The target was a TerB family tellurite resistance protein from Gammaproteobacteria: MIGGLRRLLGRLLPEPRSDAAGPSPELAAAVLLVEMARADHRLDPREDQEIQRQLQASFGLDERGAAELLASARQLAEESVSLHEFTRSLHSGLDYREKLRIVQMLWQVALADRELDKYEDYLVGKVAGLMYVSRGDVIRLRQQVLDSLPPPPEG

The starting binder was a 122-residue nanobody: QVQLVESGGGLVQAGGSLRLSCAASGSIRGFDSIGWYRQAPGKQRELVAVIILGSIKNYADSVEGRSTISSDNAKNTVYLQLSSLKPEDTAVYYCNAEKPPGGNILRATEYWGQGTQVTVSS

This is the structural model for those sequences.
Amino acid sequence: MIGGLRRLLGRLLPEPRSDAAGPSPELAAAVLLVEMARADHRLDPREDQEIQRQLQASFGLDERGAAELLASARQLAEESVSLHEFTRSLHSGLDYREKLRIVQMLWQVALADRELDKYEDYLVGKVAGLMYVSRGDVIRLRQQVLDSLPPPPEG
Amino acid sequence: QVQLVESGGGLVQAGGSLRLSCAASGSIRGFDSIGWYRQAPGKQRELVAVIILGSIKNYADSVEGRSTISSDNAKNTVYLQLSSLKPEDTAVYYCNAEKPPGGNILRATEYWGQGTQVTVSS
């Protein structure tokens, strides 16, 4: 109770900014990816490899750098009670074009197996909303990612 | 390197229209964003219109409803159509594009054209 009030008062009262560093945008994005994968309720080693592959591709990291980022993201996700810290960090640190790239990346992970869990859909929408990405743009990016997937096998 | 060349500026009467073109030296499909900014004398450069990730269009409030951004991938050209021009639209219009170097989507490199003057007379 008192801790919540102090946090609110700190936001309302001006304080010198001695630490402008929250989590890096790359780390914040990685935490969101980890949380989306955990929301699937499937602890598949192939999902870990896919997240690492996405971190390499999206941030230009080598295998070791992506593994280190992923390990840091997992630790931070376990310690956190809310995604709002990470979405706020992305919102304050990125312009609209960069936010759209983050939403695109989230869709790429959520749709990697061609099946969209309702919670993943909700999570991408919520994160995008907290970054002030319009609902129309979120939906357009989802369709764009779906259109880029190979067709599902027959059966 | 990427080169962006604007054309289509000039003197236009208030209420008129014009079409700006931005020709890129390479494929515009390789850009994460491409569009237009403008700078009036004594003012900061401001967004006019941009295409993001190939399909998402974002317009400044000052030109919404009277501007259209479009692209022609075969010609590697992006267009800005402005209508109902006002003296306040007088500015140098710059083409801008972003491409992430080294694959990091959060650290894109910007490219700017030389600018084209638009002057709207009353």
């Amino acid at each position: 109770m008192i801790g919540g009030l102090r946090r609110l008062l700190g936001r309302l009262l001006p304080e010198p900014r001695s630490d402008a560093a929250g989590p890096s945008p790359e780390l914040a994005a990685a935490v969101l990816l980890v949380e989306m994968a955990r929301a699937d309720h499937r602890l598949d080693p192939r999902e870990d490899q896919e997240i690492q592959r996405q971190l390499q591709a999206s941030f230009g990291l080598d295998e070791r750098g992506a593994a280190e980022l992923l390990a840091s993201a997992r630790q931070l996700a376990e310690e956190s009670v809310s995604l709002h810290e990470f979405t706020r960090s992305l919102h304050s640190g990125l312009d609209y074009r960069e936010k759209l790239r983050i939403v695109q990346m989230l869709w790429q992970v959520a749709l990697a197996d061609r099946e969209l869990d309702k919670y993943e859909d909700y999570l991408v929408g919520k994160v995008a909303g907290l970054m002030y990405v319009s609902r129309g743009d979120v939906i357009r990016l989802r369709q764009q990612v779906l259109d880029s997937l190979p067709p599902p096998p027959e059966g | 390197q990427v080169q962006l060349v604007e054309s289509g500026g000039g003197l236009v009467q208030a209420g008129g229209s014009l079409r700006l073109s931005c020709a890129a030296s390479g494929s515009i499909r390789g850009f994460d964003s491409i569009g237009w900014y403008r700078q009036a004398p004594g003012k900061q450069r401001e967004l006019v219109a941009v295409i993001i990730l190939g399909s998402i269009k974002n317009y400044a409030d000052s030109v919404e409803g009277r501007s259209t951004i479009s692209s022609d991938n075969a010609k590697n050209t992006v267009y800005l159509q402005l209508s109902s021009l006002k003296p306040e639209d007088t500015a140098v219009y710059y083409c801008n594009a972003e491409k992430p170097p080294g694959g990091n989507i959060l650290r894109a490199t910007e490219y700017w054209g030389q600018g084209t003057q638009v002057t709207v007379s009353s």

The site was mostly helical. The nanobody's CDR3 lay against a hydrophobic patch formed by target P25, F59, L94 and I102, with E26 alongside. CDR2 covered target L100 and L141, while acidic residues from CDR1 and CDR3 paired with target R97 and R101.

Every structure and binding outcome here was computed, and none was measured. Numbering runs sequentially along each chain, with no antibody scheme applied. Each variant was built from the best design so far, called the parent.

## Variant 1: D32E, S55I, E98G, N104D

All four substitutions replaced polar contact residues. Binder D32 formed a salt bridge with target R101, S55 hydrogen-bonded to target Q144, and E98 paired with target R97 and R101. Binder N104 hydrogen-bonded to target E26 and rested against F59.

Computed against the parent, the set was strongly negative for binding. No reliable pose emerged. Removing the E98 salt bridges or placing an aspartate beside target E26 could each have hurt, but their effects could not be separated.

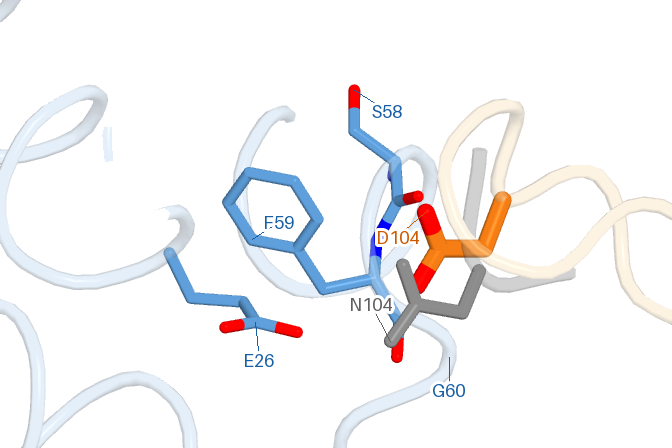
N104D is overlaid on the parent's pose, with the old side chain in gray, the new one in orange and target E26, S58, F59 and G60 in blue. These views use one predicted model apiece and draw its polar contacts as dashes; some don't hold up in repeat predictions, and the text doesn't count them.

## Variant 2: L53V, E98D, N104I, E110D

Binder L53 lay against target L100, R101 and Q104, while E98 and E110 both formed salt bridges with target R97. All three were shortened, and N104, the partner of target E26, became hydrophobic.

In our computational screen, the combination was predicted to weaken binding sharply. The binder could not be placed with confidence. Aspartate keeps glutamate's charge but has less reach, which may have added to any loss of packing and hydrogen bonding.

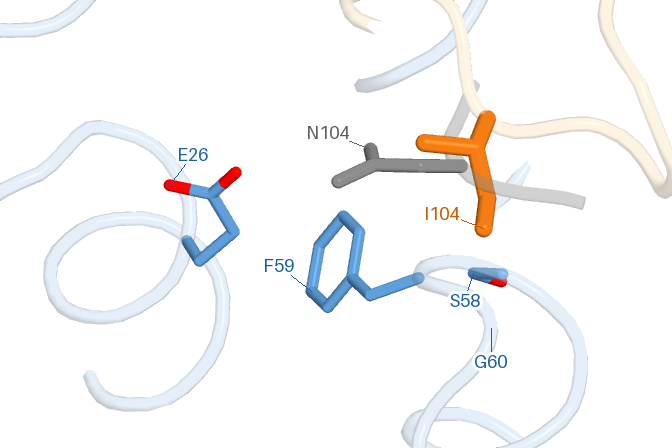
N104I is laid onto the parent's pose beside target E26, S58, F59 and G60.

## Variant 3: N104S

This substitution put a smaller polar residue where binder N104 met target E26 and F59. In this model, N104S appeared to leave the nanobody much worse at binding the target, with no dependable pose. Serine can hydrogen-bond, but it may have been too short to reach E26 while also covering F59.

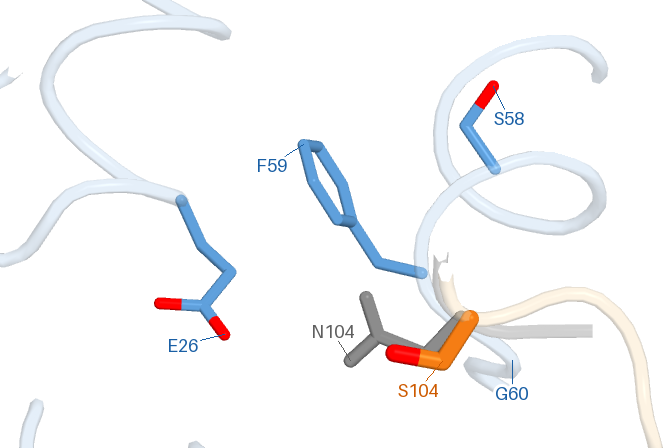
N104S is shown with target E26, S58, F59 and G60.

## Variant 4: G103R, I105L, L106F, E110I

Binder G103 grazed target A57 through G60. Binder I105 made a backbone hydrogen bond with target S58 and leaned on F59 and R101. Binder L106 occupied the hydrophobic patch, and E110 paired with target R97.

Against the parent, this variant lost heavily on predicted affinity. Without a trustworthy complex the cause was unclear, though the bulkier arginine and phenylalanine may have crowded a closely fitting loop.

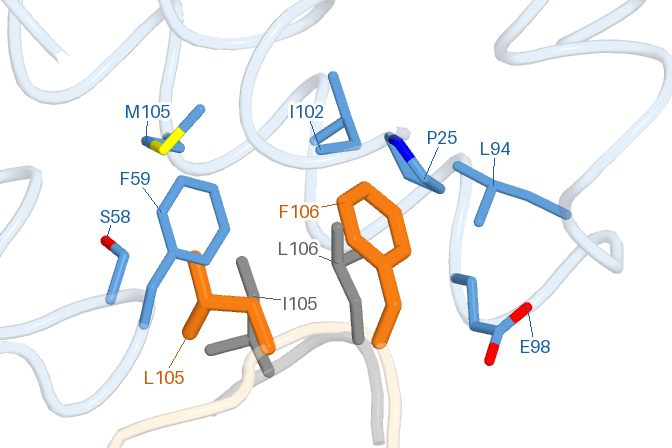
L106F and I105L are overlaid on the parent's pose near target P25, S58, F59, L94 and I102.

## Variant 5: L106N

Binder L106, nestled among target P25, E26, F59, L94 and I102, became a polar residue of similar size. The computed result was strongly negative for binding relative to the parent, and no convincing pose remained. Burying an amide costs hydrogen bonds to water, which this largely nonpolar patch probably could not repay.

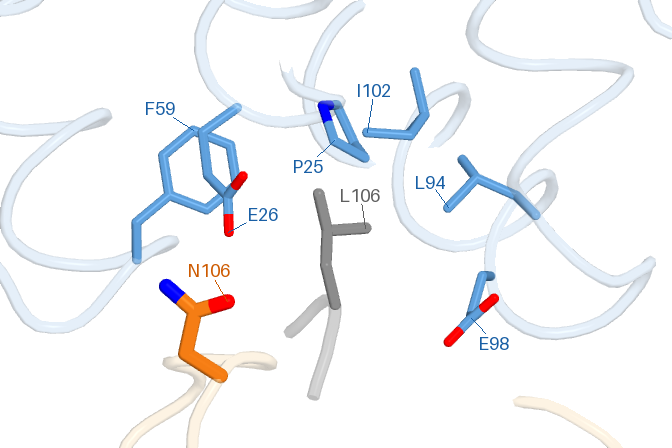
L106N is laid onto the parent's pose among target P25, E26, F59, L94 and I102.

## Variant 6: P101V

Binder P101 sat in CDR3 without any lasting target contact. In our screen, P101V was predicted to strengthen binding, and it became the new parent. The valine made no consistent contact either, so contacts did not explain the gain. Releasing proline's backbone constraint may have helped the loop settle.

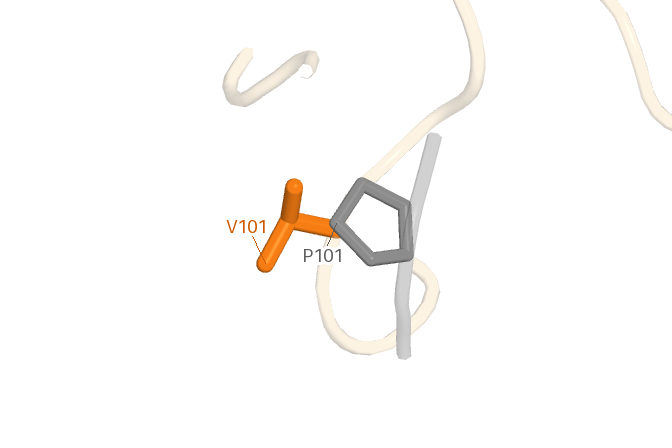
P101V is shown with no target residue close enough to draw.

## Variant 7: G54K

Binder G54, in CDR2, had no regular partner on the target. In this model, G54K appeared to leave the nanobody no better or worse at binding, and it was not kept. Nearby binder I56 picked up packing against target D137, but the lysine found no stable contact and probably faced solvent.

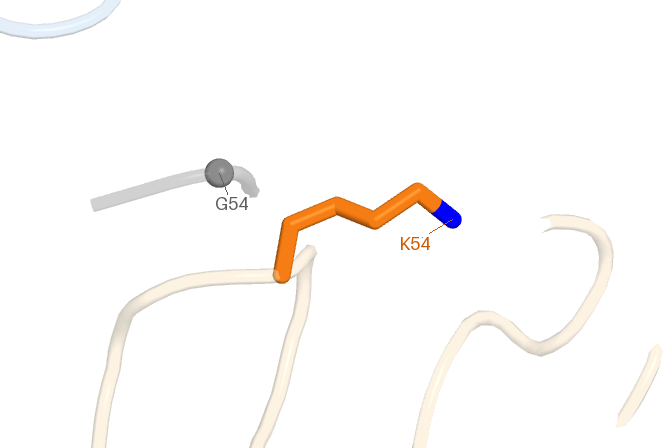
G54K appears with no target residue within drawing range.

## Variant 8: I52V, L53I, R107F, E110I

In CDR2, I52 rested on target R97 and L100, and L53 on target L100, R101 and Q104. In CDR3, R107 formed a salt bridge with target E26, while E110 now only brushed target R97.

Against the parent, the variant lost badly on predicted affinity and gave no reliable pose. Losing the charge at binder 107 and reshaping the CDR2 packing were both plausible causes.

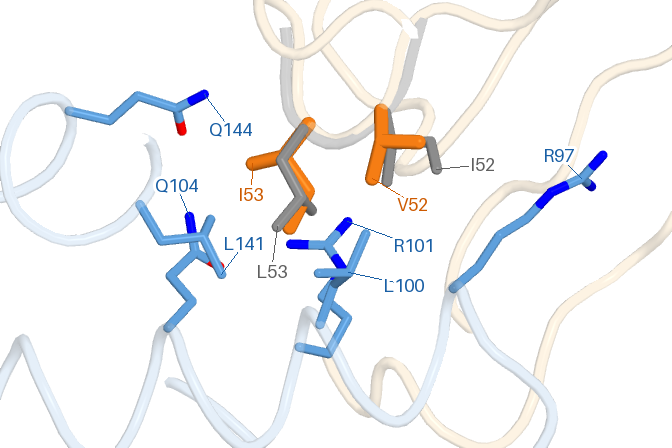
L53I and I52V are overlaid on the parent's pose near target R97, L100, R101 and Q104.

## Variant 9: D32F, L53F, I105V, L106D

Binder D32 paired with target R101, which L53 also touched along with target L100 and Q104. Binder I105 lay against target S58, F59, R101 and M105, and L106 filled the hydrophobic patch.

Computed against the parent, these substitutions were strongly negative for binding, leaving the pose unresolved. A charge at binder 106 was a likely liability given the L106N result, although the other three could also have contributed.

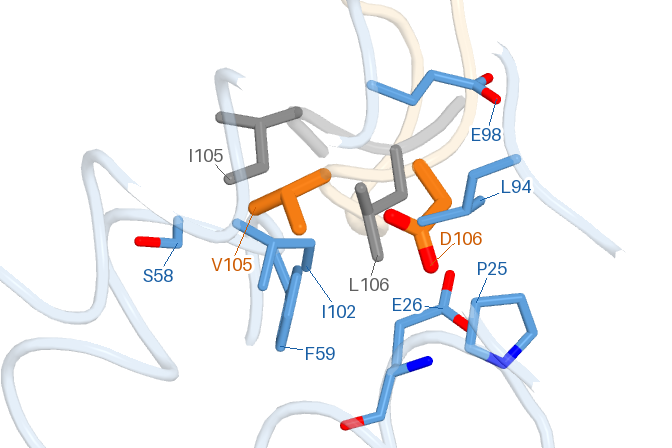
I105V and L106D are laid onto the parent's pose near target P25, S58, F59, L94 and I102.

## Variant 10: N104E

Binder N104 still hydrogen-bonded to target E26 and touched F59. In our screen, N104E was predicted to weaken binding greatly. No credible complex formed, and repulsion between the new carboxylate and E26 may have compounded the loss of asparagine's fit.

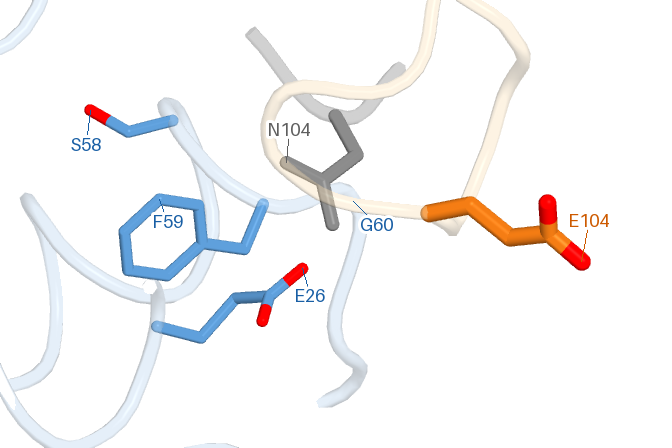
N104E is overlaid on the parent's pose beside target E26, S58, F59 and G60.

## Variant 11: N104R

Here the same asparagine, next to target E26 and F59, gave way to a long, positive side chain. In this model, N104R appeared to leave the nanobody far worse at binding, and its placement was uncertain. A charge complementary to E26 was not enough, suggesting that size and geometry mattered.

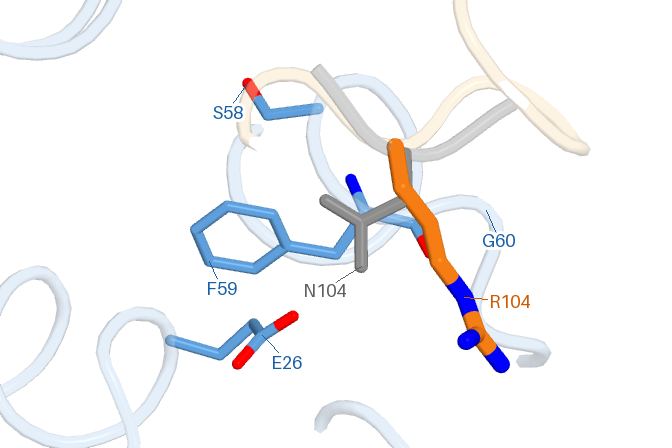
N104R is laid onto the parent's pose near target E26, S58, F59 and G60.

## Variant 12: N104L

Leucine roughly matched the shape of binder N104, which lay against target F59, but lacked the amide that bonded to target E26. Against the parent, N104L lost by a wide margin on predicted affinity, with no dependable pose. Smaller, acidic, basic and hydrophobic replacements had now each fared poorly alone. The position probably needed asparagine's particular mix of reach, hydrogen bonding and backbone preference.

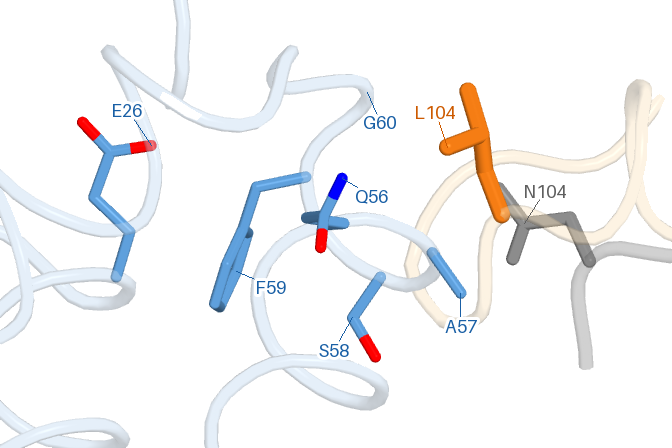
N104L is shown with target E26 and Q56 through G60.

## Variant 13: T109E

Binder T109, in CDR3, made no persistent contact with the target. Computed against the parent, T109E was positive for binding, and it was carried forward with P101V. The glutamate had no steady partner either. An effect on loop shape or a longer-range attraction to the target's arginines was possible, but the contacts offered no explanation.

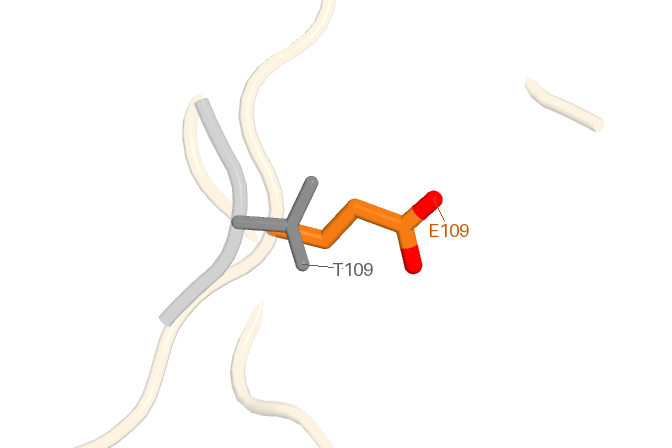
T109E is shown with no target residue near enough to include.

## Variant 14: R107K

Binder R107 formed a salt bridge with target E26, and lysine preserved its charge. In our screen, R107K was predicted to leave binding essentially unchanged, so the parent kept its arginine. The lysine only grazed E26, suggesting that a close salt bridge was dispensable, at least while the position stayed positive.

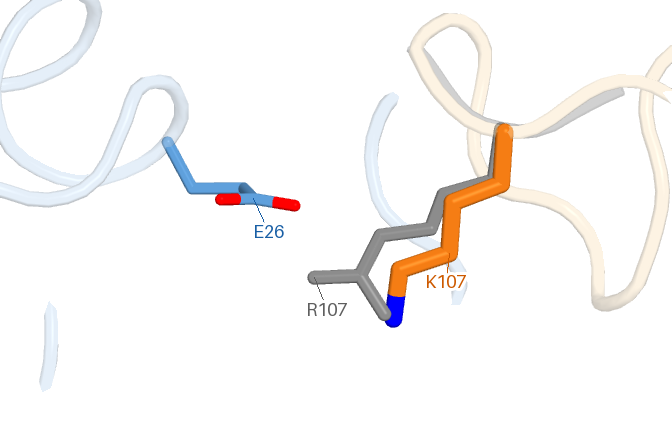
R107K is shown beside target E26.

## Variant 15: G54K, N96E, A108V, E110Q

In the parent, none of these four binder residues touched the target consistently. In this model, the substitutions together appeared to leave the nanobody better at binding, and all were kept.

Binder E96 formed a salt bridge with target R97, while K54, V108 and Q110 lightly touched target Q144, R101 and R97, respectively. Binder L53 also regained packing against target Q104, and binder E98 its salt bridge to target R101. A better arrangement of acids around the arginines was a plausible reason, but no single substitution could be credited. G54K alone had made no clear difference in an earlier parent.

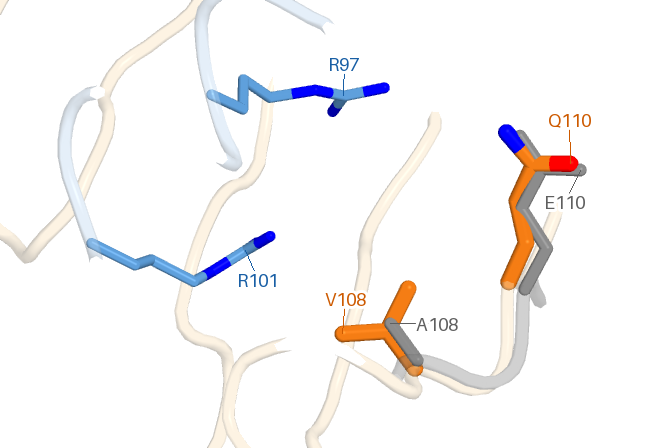
E110Q and A108V are shown with target R97 and R101.

## The final design and what the target wants

Variant 15 was the overall best, carrying G54K, N96E, P101V, A108V, T109E and E110Q: QVQLVESGGGLVQAGGSLRLSCAASGSIRGFDSIGWYRQAPGKQRELVAVIILKSIKNYADSVEGRSTISSDNAKNTVYLQLSSLKPEDTAVYYCEAEKPVGGNILRVEQYWGQGTQVTVSS

It was predicted to bind far better than the starting nanobody, with moderate confidence in the modelled interface.

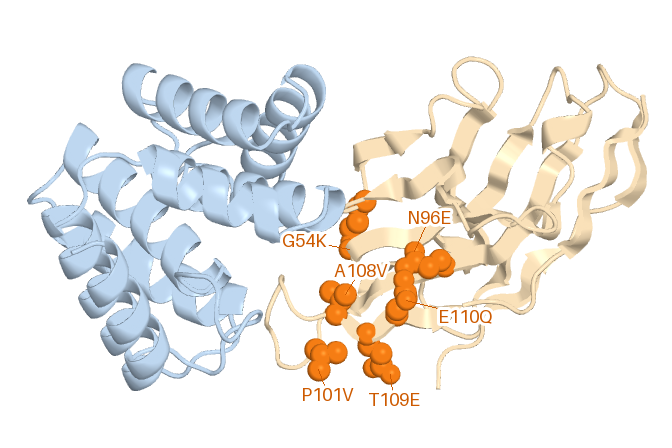
The final complex is shown with the target in pale blue, the binder in pale orange and side chains that differ from the start as orange spheres.

The predictions favor preserving the binder's CDR3 contact segment. That means asparagine at 104 for target E26 and F59, and leucine at 106 for the hydrophobic patch. Between them, I105 supplied packing and a backbone hydrogen bond to target S58. Either arginine or lysine served at binder 107.

They also favor acids at binder 32, 96 and 98 around target R97 and R101, supported by hydrogen bonds to R97 from binder S33 and Y37. In CDR2, aliphatic I52, L53 and I56 covered the surface around target L100, while S55 hydrogen-bonded to target Q144. These assignments, like that of I105, rested on modelled contacts and combined substitutions, so they were less certain.

The clearest things to avoid were replacing binder N104 and making 106 polar. Changing several established contacts at once also fared poorly every time. Every predicted gain came from positions that had no stable target contact in the parent, mostly in CDR3 on either side of the contact segment.